This site asks a binder to cover exposed nonpolar groups while accommodating the charged and hydroxyl groups around them. Burying a greasy surface can pay, but burying a polar group without a partner is costly. The target is a bacterial protein annotated as calpastatin, and the binder is a 94-residue helical minibinder. Every structure and outcome here is computed, and none comes from measurement.

Target sequence: MTNNNSYQDLYNLQRFVDAQEKVYKTVIDELKNAKKSSHWMWFIFPQINGLGKTSTSIFYSIKSIQEAKQYINHDLLGKRLKECVTILLTIEETSSEKIFGFPDCMKLKSSLTLFSEISDSDSIFYQGLNKFFRGSKDEKTLQILSTLER

Starting binder: MVSREELERLVERAERLLRLLERGIDTPEVKREVEEVFREADRILSRFMSEEFLREFREKMRRAGSIEDKKEVLEYILDGLESRLRSLENEERQ

Computed backbone of the complex, before any changes:
């Protein structure tokens, strides 16, 4: 599938495709080695708008539940997000802080919470919350989602 | 070990400065307090942030000249501090 039809990209998901283009293999290698060591958190594990204040965090934030659904159903982006979470579920390390460092471990929690809320109750996103956060969800993400139109 | 009180005080200072800079207020007094907040943030964040975060944060502080640059650094500081406060809140619930 090509991403050359911009009018069908209502949420500009292309921004994630562009950001991932040259780094995705690095992302996979770092996840498999249980240690994030380069800059990719914002656009590999996106979180709901309202959590970060930097222009970068705002640019890569998910603005609505509809955008989140389009993201997870996107042929490339949804597949990649699920692949990344599957790797995290497979590796032995159980400490998100050891893998991602602080504050990126909290961004993981926020992203997993977002996508678990729009997925089945036993989704890989909730499984990730179980493995790394004892099933605890990010309360600020839930608060923001509660204010958005479904 | 960084107390919730230390974190909250620095958050309040950073938020106040961010509001002033959003209005274009960058008096000598605001400049001095921004520098103080940057130094205090470096000291506090060093206790729990990753090396990757600290490297980027320090580079942004070093290059910050404009109001827009200073706002970006303050937003980085707030991201780190607020993330830590959320983490402490979770620990308290257990």
């Amino acid at each position: 599938m090509t991403n050359n039809n911009s009018y069908q990209d209502l949420y500009n998901l292309q921004r994630f495709v562009d950001a991932q283009e040259k780094v995705y293999k690095t992302v996979i290698d770092e996840l498999k080695n249980a240690k994030k060591s380069s800059h990719w958190m914002w656009f590999i594990f996106p979180q709901i708008n309202g959590l970060g204040k930097t222009s970068t965090s705002i640019f890569y934030s998910i603005k609505s539940i509809q955008e989140a659904k389009q993201y997870i159903n996107h042929d490339l982006l949804g597949k990649r997000l699920k692949e990344c979470v599957t790797i995290l579920l497979t590796i032995e390390e159980t400490s998100s802080e050891k893998i991602f460092g602080f504050p990126d471990c909290m961004k993981l929690k926020s992203s997993l919470t977002l996508f678990s809320e729009i997925s089945d109750s036993d989704s890989i996103f909730y499984q990730g919350l179980n493995k790394f956060f004892r099933g605890s969800k990010d309360e600020k993400t839930l608060q923001i989602l509660s204010t958005l139109e479904r | 070990m960084v107390s919730r009180e230390e974190l909250e005080r620095l958050v309040e200072r950073a938020e106040r400065l961010l509001r002033l800079l959003e209005r274009g207020i960058d008096t000598p007094e605001v400049k001095r307090e921004v520098e103080e907040v940057f130094r205090e943030a470096d000291r506090i964040l060093s206790r729990f942030m990753s090396e990757e975060f600290l490297r980027e944060f320090r580079e942004k502080m070093r290059r910050a000249g404009s109001i827009e640059d200073k706002k970006e650094v303050l937003e980085y500081i707030l991201d780190g501090l607020e993330s830590r406060l959320r983490s402490l809140e979770n620990e308290e619930r257990q």

Initially, binder F48, M49, S83, R84 and S87 surround the target's F102, while binder E15 and E82 form salt bridges with the target's K53, and binder D79 with its K107. Each variant is made from, and compared with, the best design so far.

## Variant 1

E15M with Y76H is computed to be favorable. In helix 1, M15 trades a salt bridge for packing against the target's K53, whose long hydrocarbon stem can suit methionine. In helix 4, H76 gives up tyrosine's contact with target T54. Binder E82 also loses its salt bridge, but E75 gains a hydrogen bond to target T56, L78 meets target T54, and D79 meets target W42. Neither substitution can be credited alone, and both carry forward.

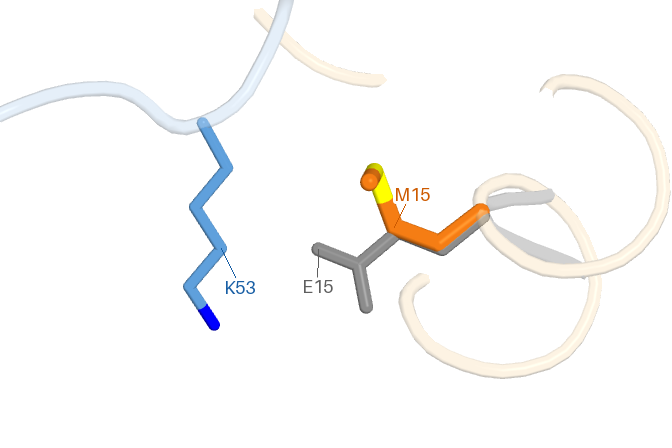
E15M beside target K53, with the old binder laid onto the new pose; in close-ups, old side chains are gray, new ones orange and target residues blue. Dashes in these pictures mark polar contacts in a single prediction; the discussion ignores those that don't recur across predictions.

## Variant 2

E56Y, S83E and S87A together come out behind in the prediction. Y56, in helix 3, lies more fully against the target's H39, but A87 loses contact with target F102. E83 still touches target F102 and P103, placing a charge against nonpolar rings, which may be costly.

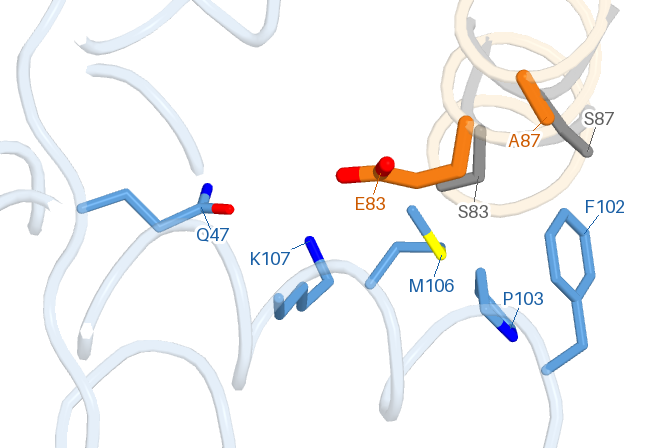
S83E and S87A with target Q47, F102, P103, M106 and K107.

## Variant 3

The combination of L18F, E52R and E75R is predicted to be strongly deleterious. No reliable binding pose emerges. Binder E75 had hydrogen-bonded to the target's S55 and T56, and arginine cannot replace a carboxylate as an acceptor. That is a plausible cause, though the other substitutions may contribute.

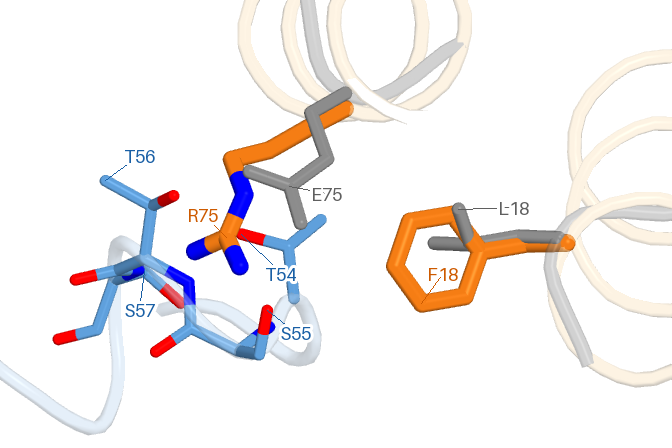
E75R and L18F on the earlier pose, near target T54, S55, T56 and S57.

## Variant 4

E22Y, S50M and E75L come out far behind in the prediction, with no dependable placement on the target. Leucine cannot supply E75's hydrogen bonds. Methionine also adds bulk where the binder's loop residue S50 made a backbone hydrogen bond with target F102.

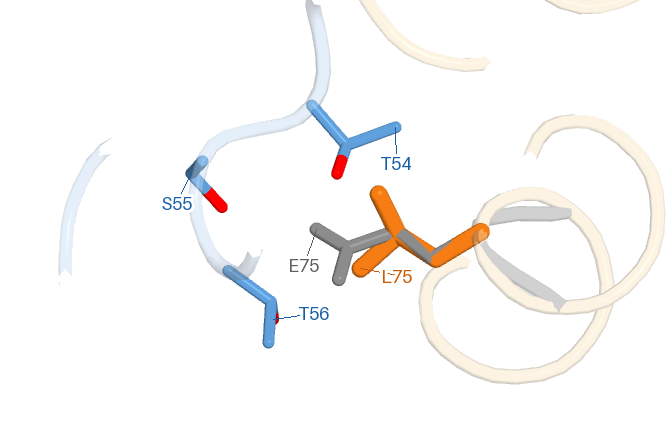
E75L on the earlier pose, beside target T54, S55 and T56.

## Variant 5

L78S with D79W is computed to be unfavorable. Serine loses leucine's contact with target T54. Tryptophan spreads over target Q47, L51, P103 and K107 but forfeits the salt bridge to K107. The binder shifts, and its S50 loses the backbone bond to target F102. The new packing apparently does not repay these losses.

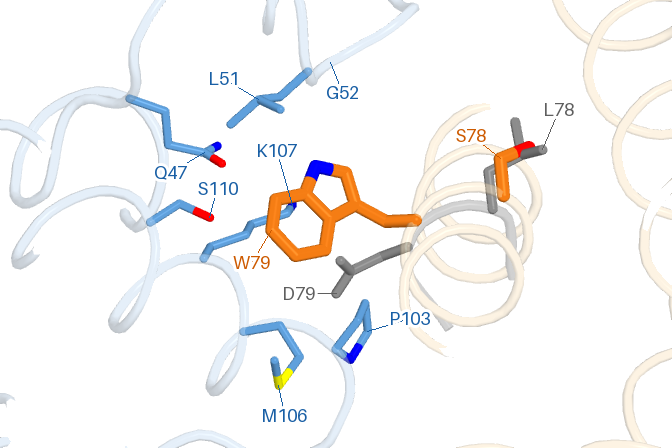
D79W and L78S near target Q47, L51, P103 and K107, with the old binder laid onto the new pose.

## Variant 6

Together, E52R, D79E and R86L are computed to be very unfavorable, leaving the pose uncertain. E79 keeps its charge, but its extra length may fit poorly between the target's W42 and K107. R52 brings positive charge near target lysines, while L86 replaces an arginine that made only glancing contacts.

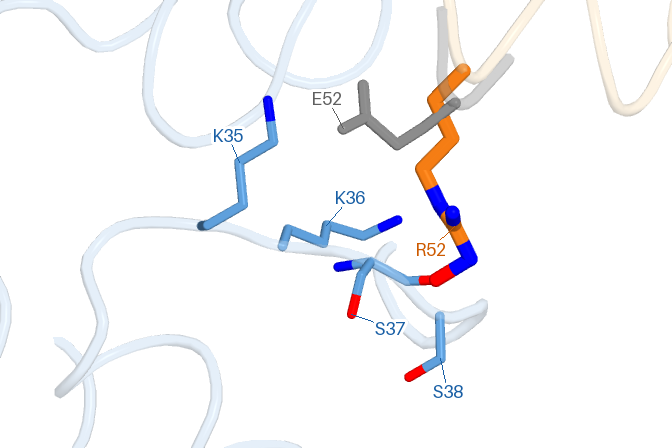
E52R with target K35, K36, S37 and S38.

## Variant 7

S50P and E92A are predicted to be deleterious. Proline still touches the target's F102 but has no amide hydrogen and restricts the loop, and the backbone hydrogen bond disappears. Binder E75 also loses its bond to target S55, though binder E22 gains one. Position 92 makes no lasting contact either way, so the loop is the likelier cause.

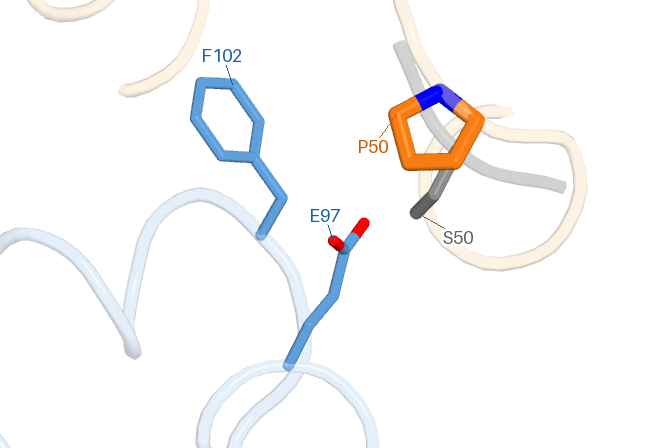
S50P near target E97 and F102, with the old binder laid onto the new pose.

## Variant 8

The prediction puts D79V with R86V far behind, without a credible pose. Valine at 79 cannot pair with the target's K107, and two β-branched residues may also weaken helix 4.

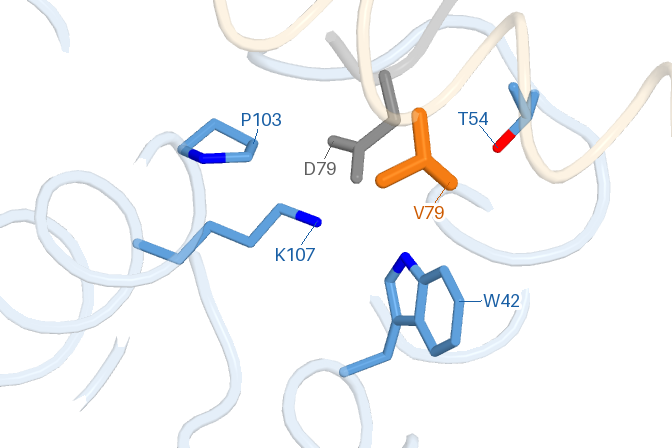
D79V among target W42, T54, P103 and K107.

## Variant 9

L18F, G80N and S83R are predicted to be highly deleterious, and the docking becomes unreliable. Binder G80 had grazed the target's F102, while S83 rested on F102 and P103. Larger polar side chains may crowd this nonpolar patch.

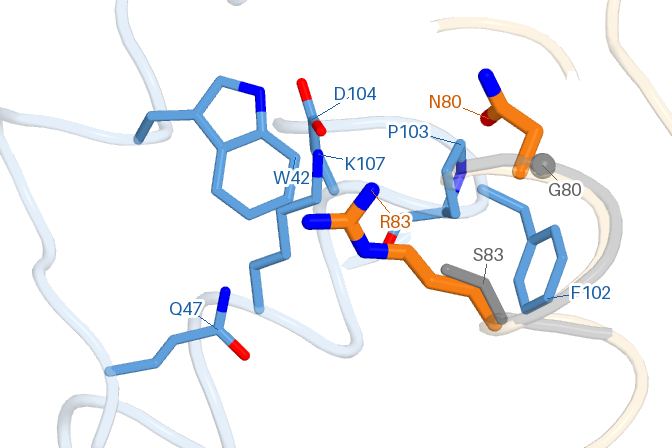
S83R and G80N on the earlier pose, near target F102, P103, D104 and K107.

## Variant 10

E56V with S83F comes out behind in the prediction. V56 loses a faint contact with target H39, and F83 lies against target F102 and M106 instead of F102 and P103. A ring suits these neighbors chemically, so its size, or valine's poor helix propensity, may be the difficulty.

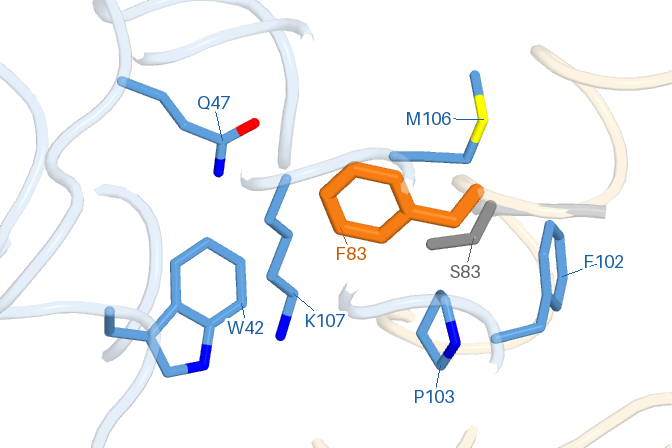
S83F with target F102, P103, M106 and nearby residues.

## Variant 11

E52I with R93A is predicted to be neutral and is not carried forward. I52 only brushes the target's K36 and S37, where glutamate had rested on S37, and A93 drops a marginal contact with target E139. Neither original side chain seems essential.

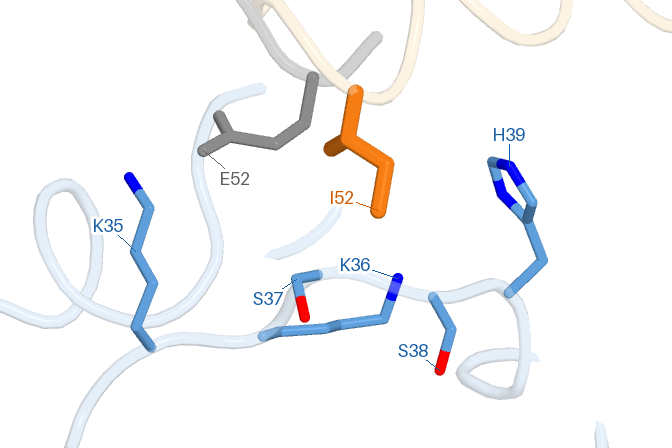
E52I alongside target residues K35 through H39.

## Variant 12

E75F and L78Q are computed to be strongly unfavorable, with no well-defined complex. Both original residues lay against the target's T54. Phenylalanine cannot keep the hydrogen bonds to target S55 and T56, and glutamine makes the neighboring nonpolar contact polar.

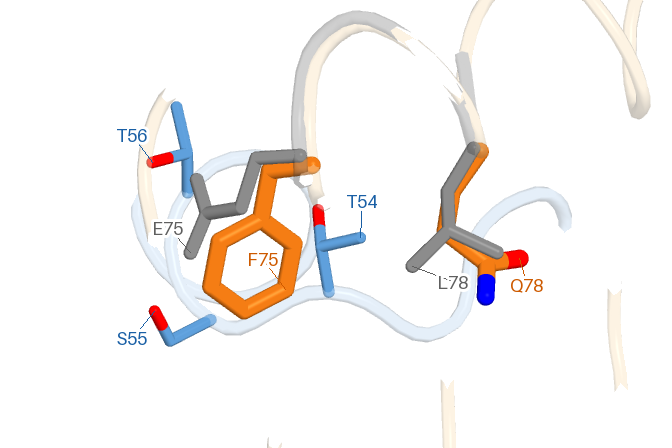
E75F and L78Q on the earlier pose, facing target T54, S55 and T56.

## Variant 13

E52T, E75K and D79K fall far behind in the prediction, and the binder finds no trustworthy pose. Two charge reversals in helix 4 remove the acceptors for target S55 and T56 and set a lysine against target K107, where repulsion is expected.

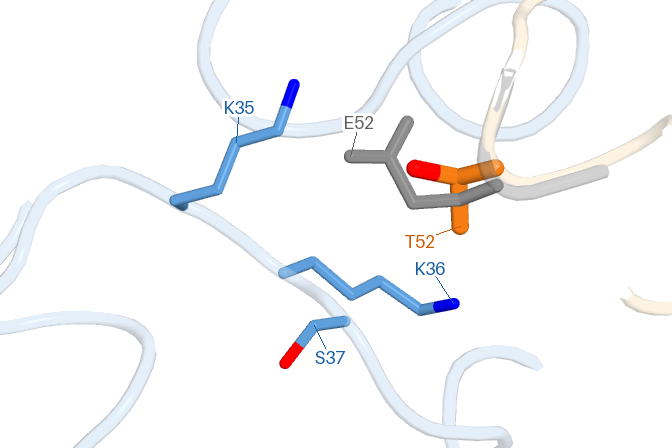
E52T on the earlier pose, near target K35, K36 and S37.

## Variant 14

E52Q with E75T is predicted to be severely deleterious, again leaving the pose unresolved. Since position 52 tolerated isoleucine, suspicion falls on T75. Threonine can hydrogen-bond, but it is uncharged and probably too short to reach the target's S55 and T56.

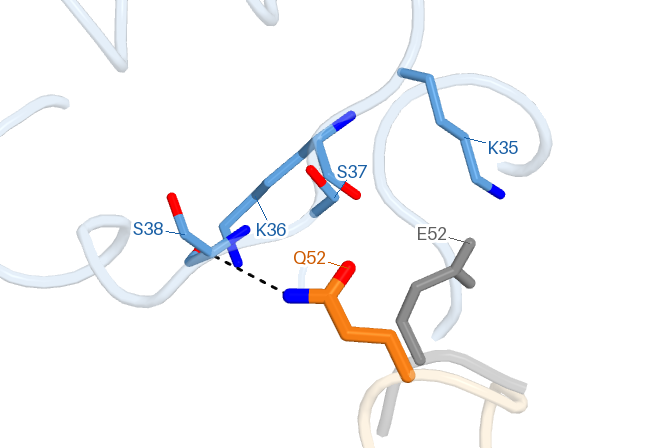
E52Q with target K35, K36, S37 and S38.

## Variant 15

E22R, F48Y and E82K are computed to be very unfavorable, and no convincing pose remains. Binder E82 had lain against the target's K53, so lysine there may be repelled. Position 22 had no lasting contact, and F48, in helix 2, only skimmed target F102, so their contacts explain little.

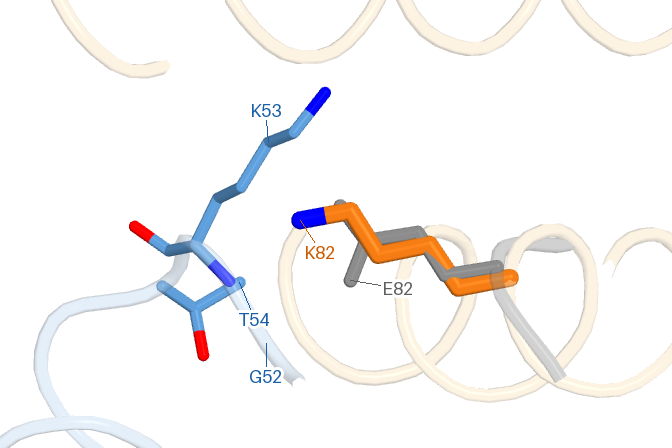
E82K on the earlier pose, beside target G52, K53 and T54.

## Variant 16

L18Y with R86E comes out far behind in the prediction, without a reliable pose. Binder R86 had lightly touched the target's Q47, L51, S110 and D138, and glutamate could repel D138. L18 had no persistent target contact, so the cause remains unclear.

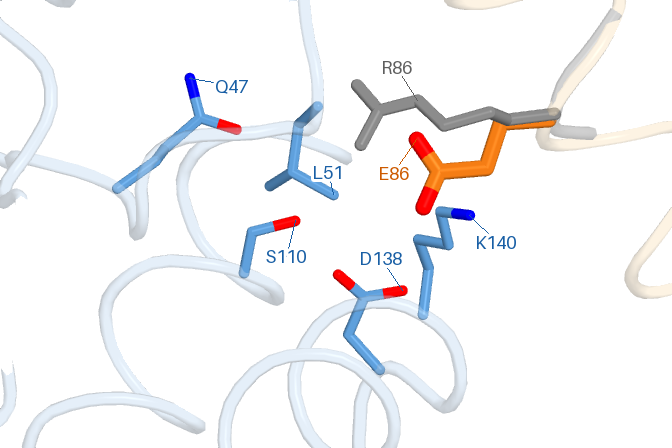
R86E on the earlier pose, near target Q47, L51, S110, D138 and K140.

## Variant 17

E56G and L78F are predicted to be strongly deleterious, and the binder's placement becomes doubtful. Glycine may loosen helix 3, while a rigid ring may not fit where leucine met the target's T54.

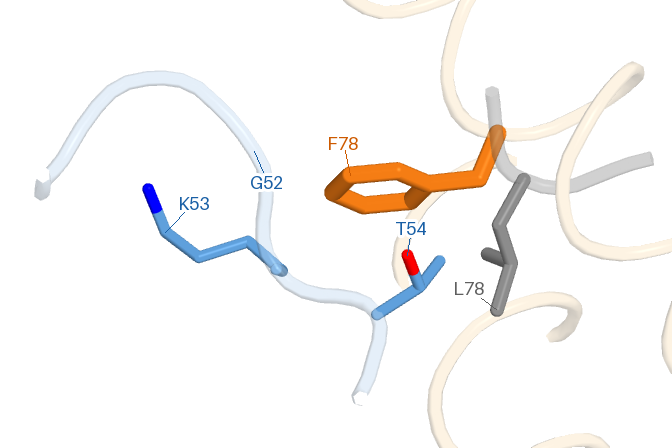
L78F on the earlier pose, beside target G52, K53 and T54.

## Variant 18

S3A, E72L and S83T together are computed to be strongly favorable, and all carry forward. In helix 4, L72 packs against the target's H39, where glutamate made no lasting contact. T83 adds just a methyl group and meets target F102 and M106. A3 makes no steady contact.

The binder shifts: its M15 and L18 reach target T54, and its E22 hydrogen-bonds to target S55, while its M49 leaves target F102 and P103. Better nonpolar fit at 72 and 83 is a reasonable explanation, though no substitution is isolated.

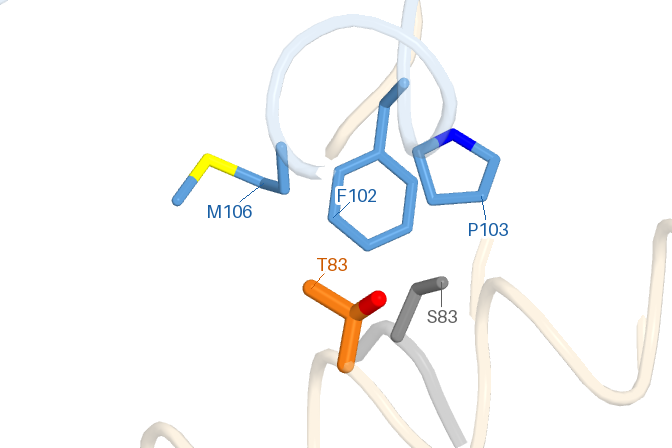
S83T against target F102, P103 and M106.

## What this target wants

Variant 18 is the best design overall, with a confidently modelled interface, and it comes out far ahead of the start in the prediction. It carries S3A, E15M, E72L, Y76H and S83T.

Final binder: MVAREELERLVERAMRLLRLLERGIDTPEVKREVEEVFREADRILSRFMSEEFLREFREKMRRAGSIEDKKLVLEHILDGLETRLRSLENEERQ

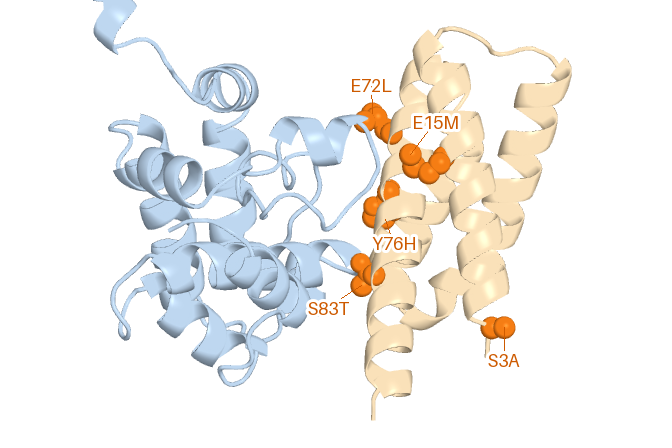
The final complex, with the target pale blue, the binder pale orange and side chains that differ from the start as orange spheres.

The predictions favor a binder that leads with helix 4 and keeps two acids there: E75 to hydrogen-bond with target T56, and D79 to pair with target K107. Every variant replacing either falls behind, although each also carries other substitutions.

Around these acids, the predictions favor moderately sized packing groups: L72 on target H39, L78 and L18 on target T54, M15 on target K53 and T54, and a compact threonine at 83 against target F102 and M106. Binder F48 and R84 complete the cover of F102. At the edges, binder E22 hydrogen-bonds to target S55, R86 bonds to the backbone of target L51, and E52, E56 and F53 gather around target K35.

The computed outcomes argue against positive charge facing the target's lysines, charged or bulky residues at binder position 83, aromatic rings at 18 or 78, and removing the arginine at 86. Because the substitutions came in groups, these cautions remain inferences.